# Side-chain replacements in a minibinder against a FimD/PapC C-terminal domain

The target was a FimD/PapC C-terminal domain-containing protein from Gammaproteobacteria, and the binder was a three-helix protein of 75 residues.

Target sequence: QKFDLFNKAIGYAKLDTRKGYQIIGVIRLADGSHPPLGISVKDETSHKELGLVADGGFVYLNGIQDDNKLALRWGDKSCFIQPPNSSNLTTGTAILPCISQN

Starting binder: SEIKEKVAKYFGFLFAYGKLVAKEKGKKVSEKDIKKIVEKYEDRIIKIFSIEDEEEMEKEAVKLRKEVKKEVLNQ

The two are predicted to dock like this:
């Protein structure tokens, strides 16, 4: 039902008390492109999903900690993001380079 | 269920994006008002995640995000 889905979405966005910090950013691959819409962004170690790739590589990441390395996987591809430190956060959208290892 | 989770997370993104846009433009828009704006688009978000062609899905998502921005700034 719409009510259940709506409450889940609002709860996700209102997790300001989650441990860690939040950023909104634009993910960029080495060739200047971005991952497909709908790909999960997960902490590599815990596998916790911190966000979902939106249009144009936009993403809202919630619950980032300074020791996180974020991973994206789609098809045969993968790439990793080193999020900015909590001390270097911008007031707008951050550019998030996503580096592939092969 | 996987599509339901993606739709929920995209709702979350649009809500966070609306708050960012309001803050950037100095608009005093409440979370309640942004919630009302985004919740109207539930069926449209579901349709976006049902599109098979990735390029078409991307175009429709761009349109929606820009519409949300316009509505937030018109509060």
């Amino acid at each position: 039902q719409k009510f259940d889905l709506f409450n889940k979405a609002i709860g996700y966005a209102k997790l300001d008390t989650r441990k860690g910090y939040q950023i909104i950013g634009v993910i960029r691959l080495a060739d200047g492109s971005h991952p497909p819409l709908g790909i999960s962004v997960k902490d590599e170690t815990s596998h916790k999903e911190l966000g979902l790739v939106a249009d144009g590589g936009f993403v809202y990441l919630n619950g980032i900690q300074d020791d996180n390395k974020l991973a994206l996987r789609w098809g045969d591809k993968s790439c990793f993001i080193q999020p900015p430190n909590s001390s270097n956060l911008t007031t707008g959208t951050a550019i998030l380079p996503c580096i592939s290892q092969n | 269920s996987e599509i339901k989770e993606k739709v929920a997370k995209y709702f979350g993104f649009l809500f966070a994006y609306g708050k960012l846009v309001a803050k950037e433009k100095g608009k005093k828009v409440s979370e309640k008002d942004i919630k009302k704006i985004v919740e109207k688009y539930e069926d449209r978000i579901i349709k976006i995640f049902s599109i098979e062609d990735e390029e078409e899905m991307e175009k429709e998502a761009v349109k929606l995000r820009k519409e949300v921005k316009k509505e937030v700034l018109n509060q």

The site included target strands bearing Ile24, Leu52, Ala54, Asp55, Phe58 and Tyr60, loops bearing Leu37, Glu49 and Gly56, and a helical stretch from Leu5 to Ala13. Binder helix 1 met both the strands and the helical stretch, helix 2 reached the target's Phe6 and Leu37, and helix 3 lay against its Asp55.

All structures and binding outcomes here were computed by a model, not measured. Each trial was made from, and compared with, the best design so far.

## Around target Leu37 and Asp55

Trial 1, Glu58Leu in helix 3, was predicted to destabilize the complex greatly. The glutamate had rested against target Asp55, despite their like charges, and formed a hydrogen bond to the backbone of target Gly56. Leucine kept the packing and removed the charge, but its side chain cannot form hydrogen bonds. The lost bond probably mattered more than the relief from repulsion.

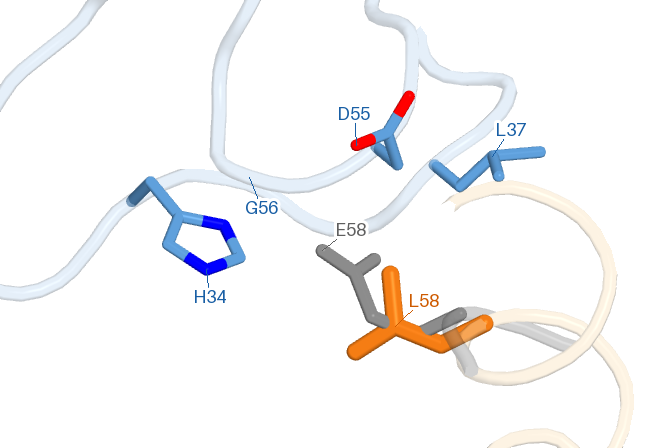
Glu58Leu beside target His34, Leu37, Asp55 and Gly56, with the old side chain gray, the new one orange and target residues blue. The close-ups each come from a single predicted structure, whose polar contacts are dashed; the description keeps to bonds found in a majority of the models.

In trial 2, Phe49Gly in helix 2, computed binding went down. The ring had lain against target Leu37, whereas glycine made no lasting contact. Losing this hydrophobic cover was a likely cause, although glycine also tends to loosen helices.

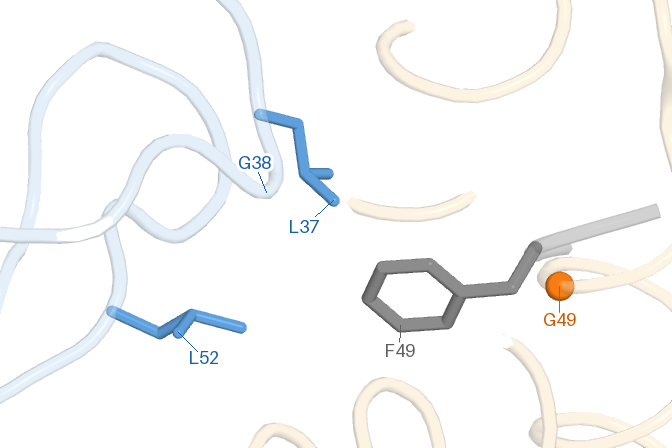
Phe49Gly near target Leu37, Gly38 and Leu52.

Trial 3 combined Leu20Phe + Glu39Lys + Glu42Arg + Glu58Tyr, and the predicted effect was strongly negative. Binder Phe20 added contacts with target Gly92 and Thr93, while binder Tyr58 kept the Gly56 bond and reached target His34 and Leu37. However, position 42 lost target Lys2, binder Tyr10 lost its hydrogen bond to target Asp55, and two contacts with the target helix disappeared. Larger side chains touched more of the target without improving the design, though no single replacement could be blamed.

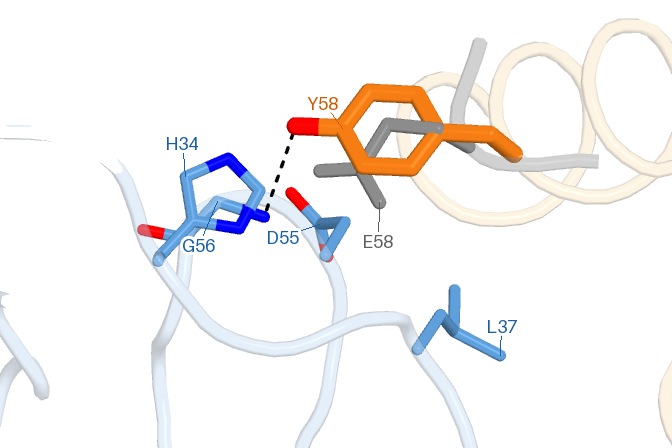
Glu58Tyr among target His34, Leu37, Asp55 and Gly56.

## The target strands and nearby loops

Trial 4, Lys6Ile + Phe13Ile + Lys19Arg + Val62Thr, was far inferior by the score. Binder Phe13 had covered target Ile24, Ala54 and Phe58, but the smaller isoleucine reached only target Leu52, which position 6 no longer touched. A new hydrogen bond from binder Thr62 to target Asp55 did not compensate. Loss of the central ring was a plausible cause, but was not tested alone.

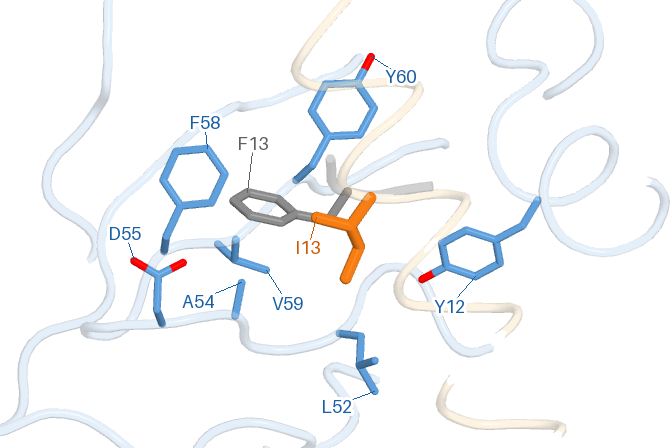
Phe13Ile with target residues including Leu52, Ala54, Phe58 and Tyr60.

Trial 5, Glu24Gly in helix 1, left computed binding about the same. The glutamate had only grazed target Gly92, so it apparently had little to give up. The hydrogen bond from binder Tyr10 to target Asp55 also vanished, suggesting that this bond was dispensable.

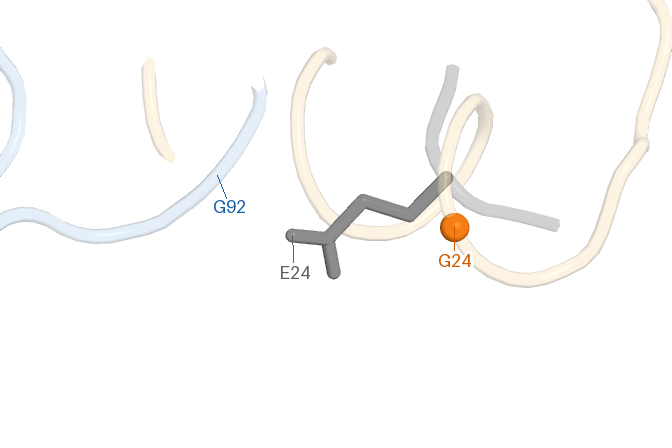
Glu24Gly beside target Gly92.

Trial 6, Lys6Leu + Tyr10His + Glu39Gln + Arg65Tyr, was predicted to weaken binding severely. The variant could not be placed reliably on the target, so its contacts were unknown. The original residues had touched target Leu52, Ala54, Phe6 and Phe58, among others, and binder Arg65 had formed a salt bridge with target Asp55 that a neutral tyrosine could not reproduce.

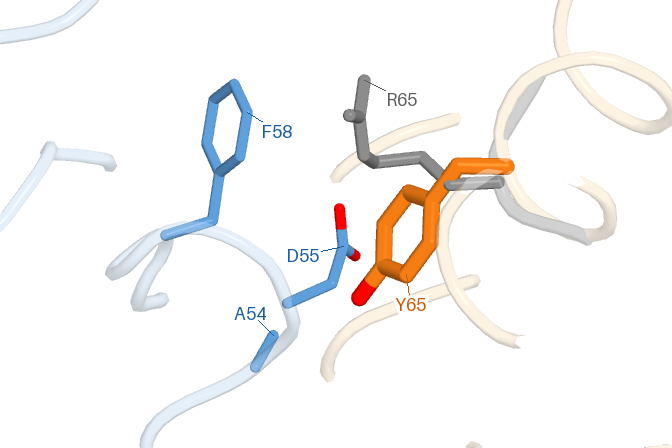
Arg65Tyr, superimposed on the earlier design's pose, with target Ala54, Asp55 and Phe58.

For trial 7, Glu54Met in helix 3, the predicted effect was negligible. Glutamate had skimmed target Pro36, and methionine skimmed both Pro36 and Leu37, probably burying too little surface to help. Binder Glu5 also lost its salt bridge to target Lys8, at no evident cost.

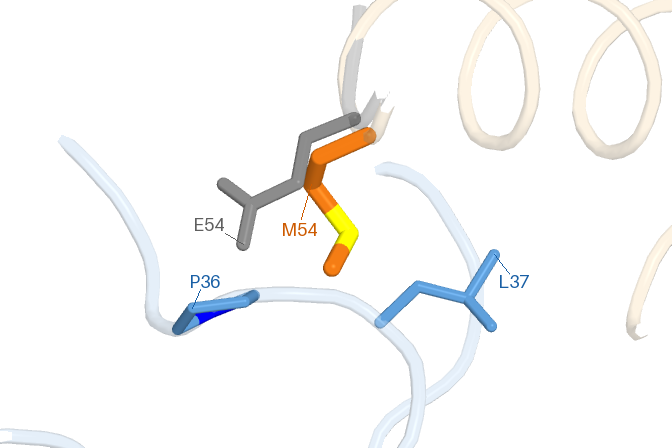
Glu54Met near target Pro36 and Leu37.

## The target helix and Glu49

With Phe15Val + Tyr17Phe + Lys19Tyr + Phe49Asn in trial 8, computed binding fell steeply. No dependable bound arrangement emerged. Binder Phe15 had covered target Ile10 and Ala13, and binder Phe49 had covered target Leu37. Removing both rings may have cost too much hydrophobic packing, in keeping with trial 2, but the four effects could not be separated.

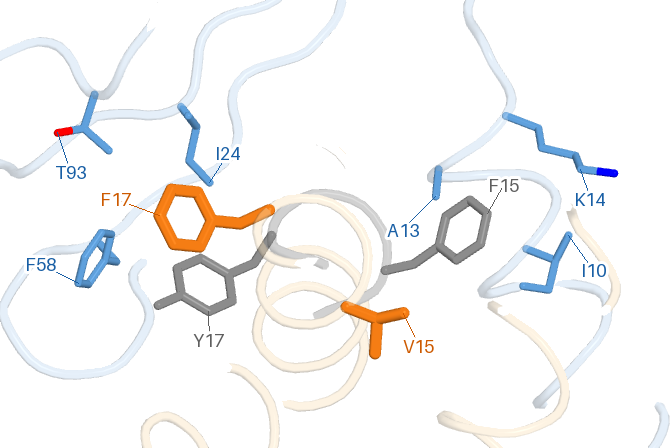
Tyr17Phe and Phe15Val, overlaid on the earlier design's pose, near target Ile10, Ala13, Ile24 and Phe58.

Trial 9, Phe15Trp in helix 1, was roughly equal by the score. Tryptophan lay against the same target residues, Ile10 and Ala13, so the patch seemed to accept a larger ring without rewarding it. The starting binder remained the best design so far.

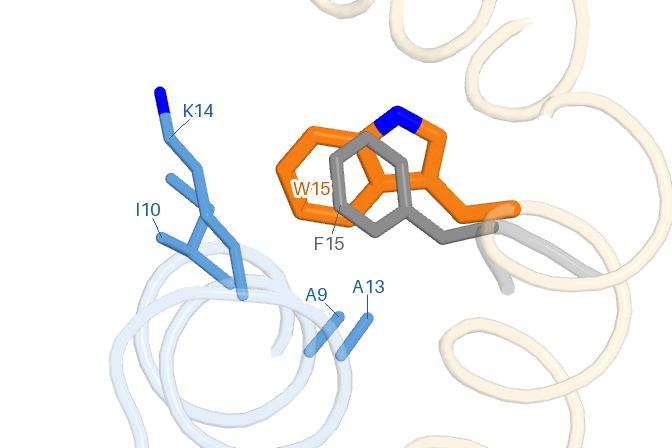
Phe15Trp facing target Ala9, Ile10, Ala13 and Lys14.

Trial 10, Glu5Arg in helix 1, was predicted to strengthen binding. Reversing the charge changed the salt-bridge partner from target Lys8 to target Glu49. The first pairing had seemed expendable in trial 7, and a long, positive side chain probably suited the nearby acidic loop better. Arg5 was carried forward.

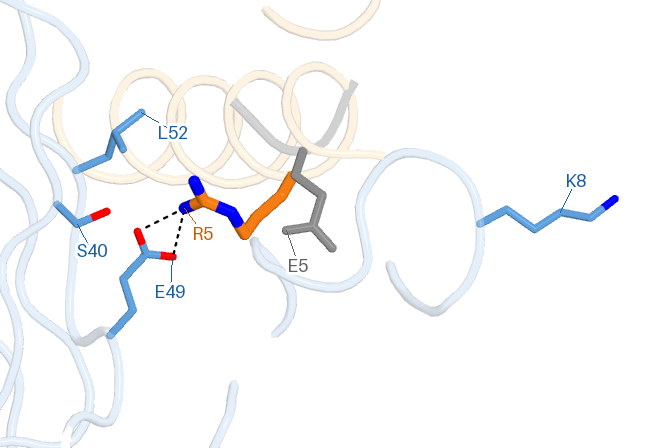
Glu5Arg with target Lys8, Ser40, Glu49 and Leu52.

Trial 11 introduced Ala8Phe + Tyr17Phe + Glu54Val + Met57Leu, with a large negative predicted effect. Binder Ala8 had touched target Tyr12, and phenylalanine spread to target Leu5, Lys8 and Ala9 as well. Meanwhile, position 17 lost target Ile24 and binder Phe49 lost target Leu52. Extra bulk against the target helix might have disturbed packing on the strands, although this combination did not isolate it.

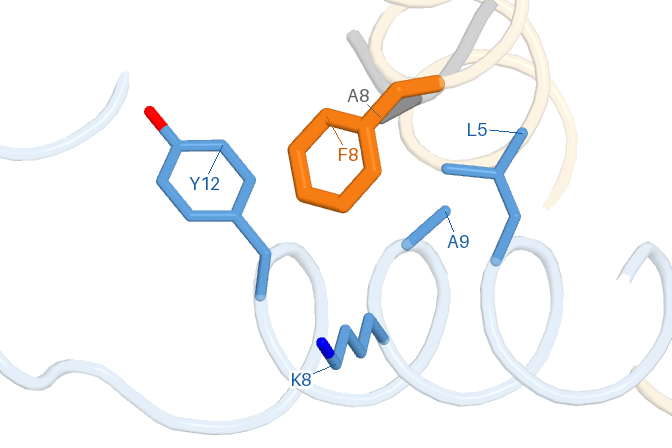
Ala8Phe against target Leu5, Lys8, Ala9 and Tyr12.

Computed binding hardly moved in trial 12, Phe11Met in helix 1. A glancing contact with target Ala9 gave way to packing against target Phe6, and binder Lys35 gained a hydrogen bond to target Asn7. The flexible hydrophobic chain appeared to be an adequate substitute with no net advantage, and it was not retained.

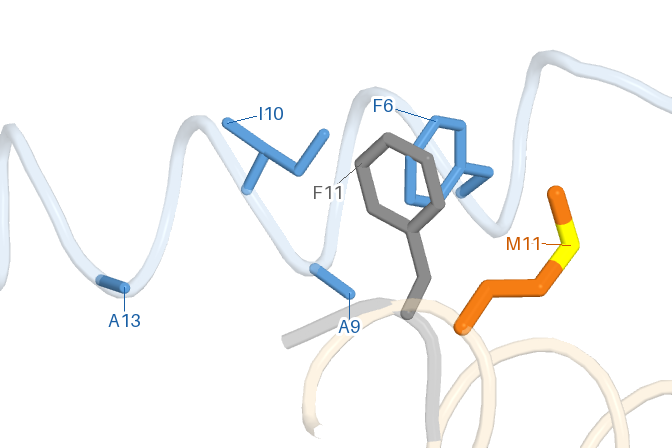
Phe11Met near target Phe6, Ala9, Ile10 and Ala13.

## Binder helices 2 and 3

Trial 13, Glu58Asn, was essentially neutral by the score. Asparagine kept both the packing against target Asp55 and the hydrogen bond to the target Gly56 backbone. Leucine and asparagine had each removed the negative charge, but only asparagine preserved the bond and the computed binding. The comparison suggested that hydrogen bonding mattered more here than charge. The best design so far still held Glu58.

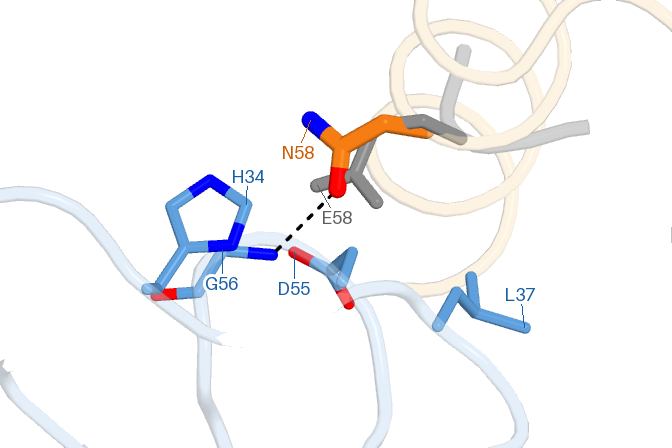
Glu58Asn beside target His34, Leu37, Asp55 and Gly56.

Trial 14, Gly12Glu + Glu54Asn + Met57Lys + Glu58Asn, was predicted to stabilize the complex. In helix 1, glycine had scarcely reached target Tyr60, whereas glutamate packed against both Tyr60 and target Ala13. In helix 3, Asn54 still brushed target Pro36, Lys57 maintained the contact with target Leu37, and Asn58 kept the backbone bond. Binder Tyr10 also gained contact with Leu37.

Since Glu58Asn alone had been neutral, the gain probably involved the other replacements. Filling space at position 12 and reducing negative charge near target Asp55 were both possible explanations. All four replacements were carried forward.

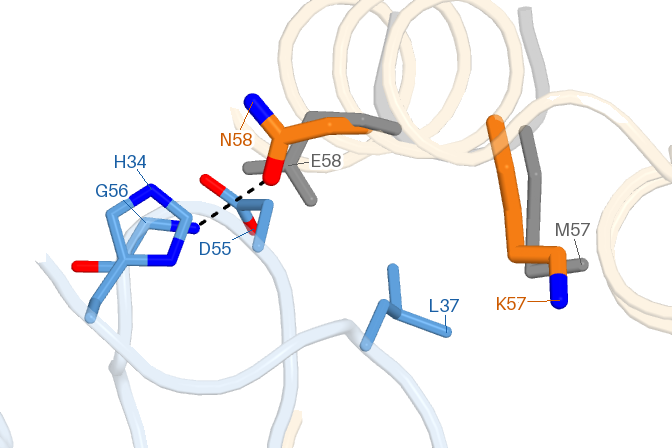
Glu58Asn and Met57Lys with target His34, Leu37, Asp55 and Gly56.

Trial 15, Lys40Asn in helix 2, had no appreciable predicted effect. Neither side chain made a persistent contact with the target, which probably explained the indifference.

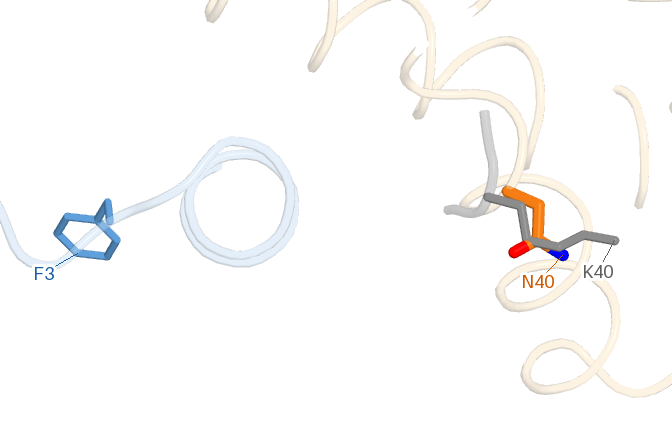
Lys40Asn shown with target Phe3.

In trial 16, Lys35Tyr + Glu39Lys + Asp43Asn + Asn58Glu, computed binding stayed about level. The binder shifted, and its positions 11, 35 and 39 left target Phe6. New hydrogen bonds joined binder Arg5, Lys6 and Tyr10 to the target's Ser40, Gly38 backbone and Asp55, respectively, while the restored Glu58 kept the bond to target Gly56. These gains may have balanced the lost packing. The variant was not kept.

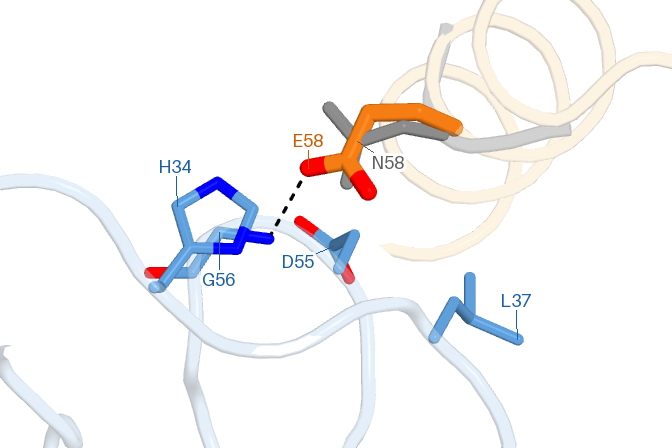
Asn58Glu among target His34, Leu37, Asp55 and Gly56.

Trial 17, Arg65Ala in helix 3, was predicted to weaken binding drastically. Arginine had paired with the charge of target Asp55 and lain against target Phe58. Alanine offers neither the charge nor the reach, and the model no longer gave a trustworthy placement for the binder. Losing this arginine might therefore also have been enough to explain trial 6.

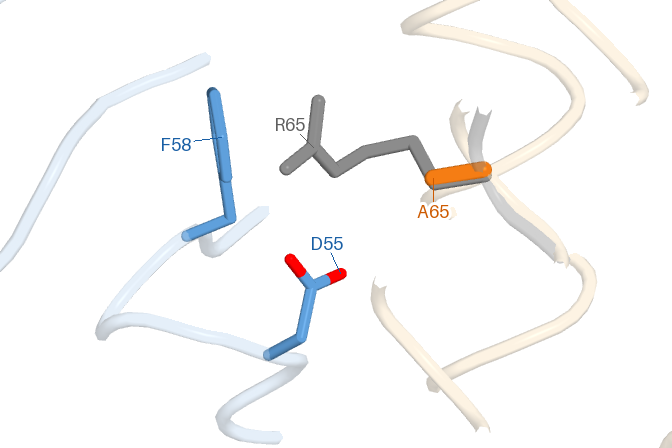
Arg65Ala, placed on the earlier design's pose, with target Asp55 and Phe58.

## The flanks of binder helix 1

Trial 18, Lys9Glu + Tyr17Val + Glu39Val + Asn54Gly, came out about even by the score. Binder Glu9 still touched target Leu52 but brought a like charge near target Glu49. Binder Val17 lost target Phe58 and only brushed Ile24, while binder Phe13 gained target Val59. The contacts did not readily explain why so little changed, and the replacements were set aside.

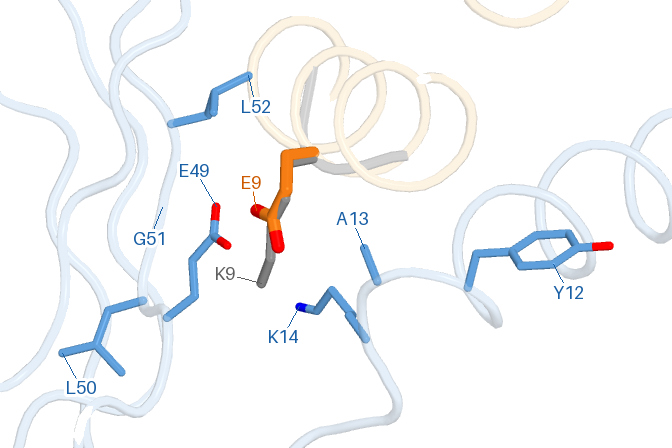
Lys9Glu with target residues including Tyr12, Glu49 and Leu52.

Trial 19, Phe11Tyr, was predicted to leave the complex about as stable as before. In the best design so far, phenylalanine touched target Leu5, Phe6 and Ala9, whereas the more polar tyrosine held no consistent contact. Together with trial 12, this suggested that position 11 contributed little. Phenylalanine stayed.

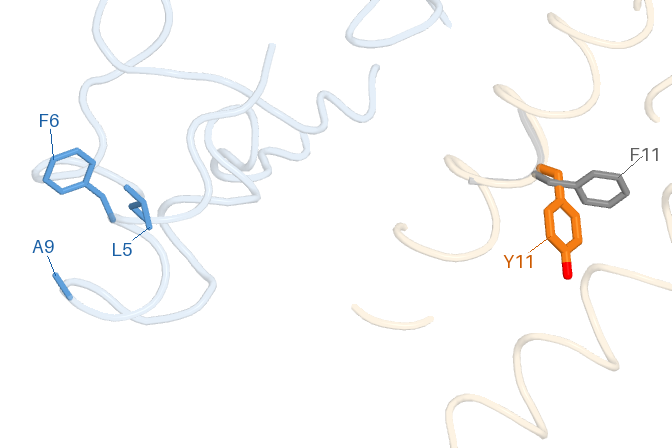
Phe11Tyr near target Leu5, Phe6 and Ala9.

## The whole interface

The best design overall carried Glu5Arg + Gly12Glu + Glu54Asn + Met57Lys + Glu58Asn, from trials 10 and 14. It was far superior to the start by the score, and its interface was predicted with confidence.

Final binder: SEIKRKVAKYFEFLFAYGKLVAKEKGKKVSEKDIKKIVEKYEDRIIKIFSIEDNEEKNKEAVKLRKEVKKEVLNQ

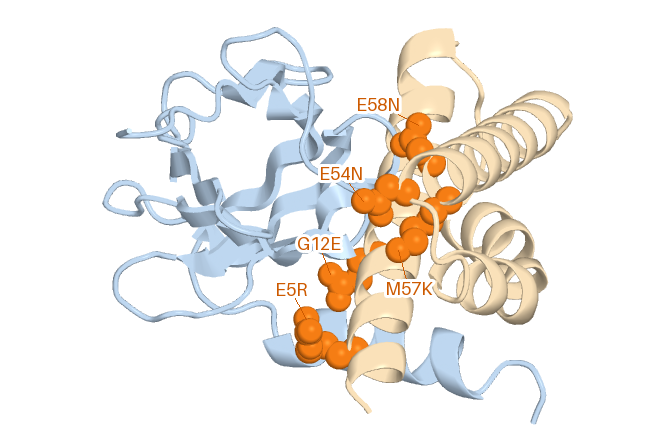
The final complex, with the target pale blue, the binder pale orange and the side chains that differ from the start as orange spheres.

The predictions favored a binder with polar anchors around a hydrophobic center. The clearest preferences were arginine at binder position 65, against target Asp55 and Phe58, and asparagine or glutamate at 58, bonding to the target Gly56 backbone. Arginine was favored at position 5, opposite target Glu49, and phenylalanine at 49, over target Leu37. Combined replacements gave less direct support for an aromatic ring at 13 on the target strands, a small residue at 8, and the binder set of Glu12, Asn54, Lys57 and Asn58.

The predictions argued against shortening binder Arg65, putting a purely hydrophobic side chain at 58, or stripping the ring from 49. They also gave no reason to add bulk merely to touch more of the target. Binder positions 11, 15, 24, 40 and 54 tolerated the single replacements tried, without a clear gain in predicted binding.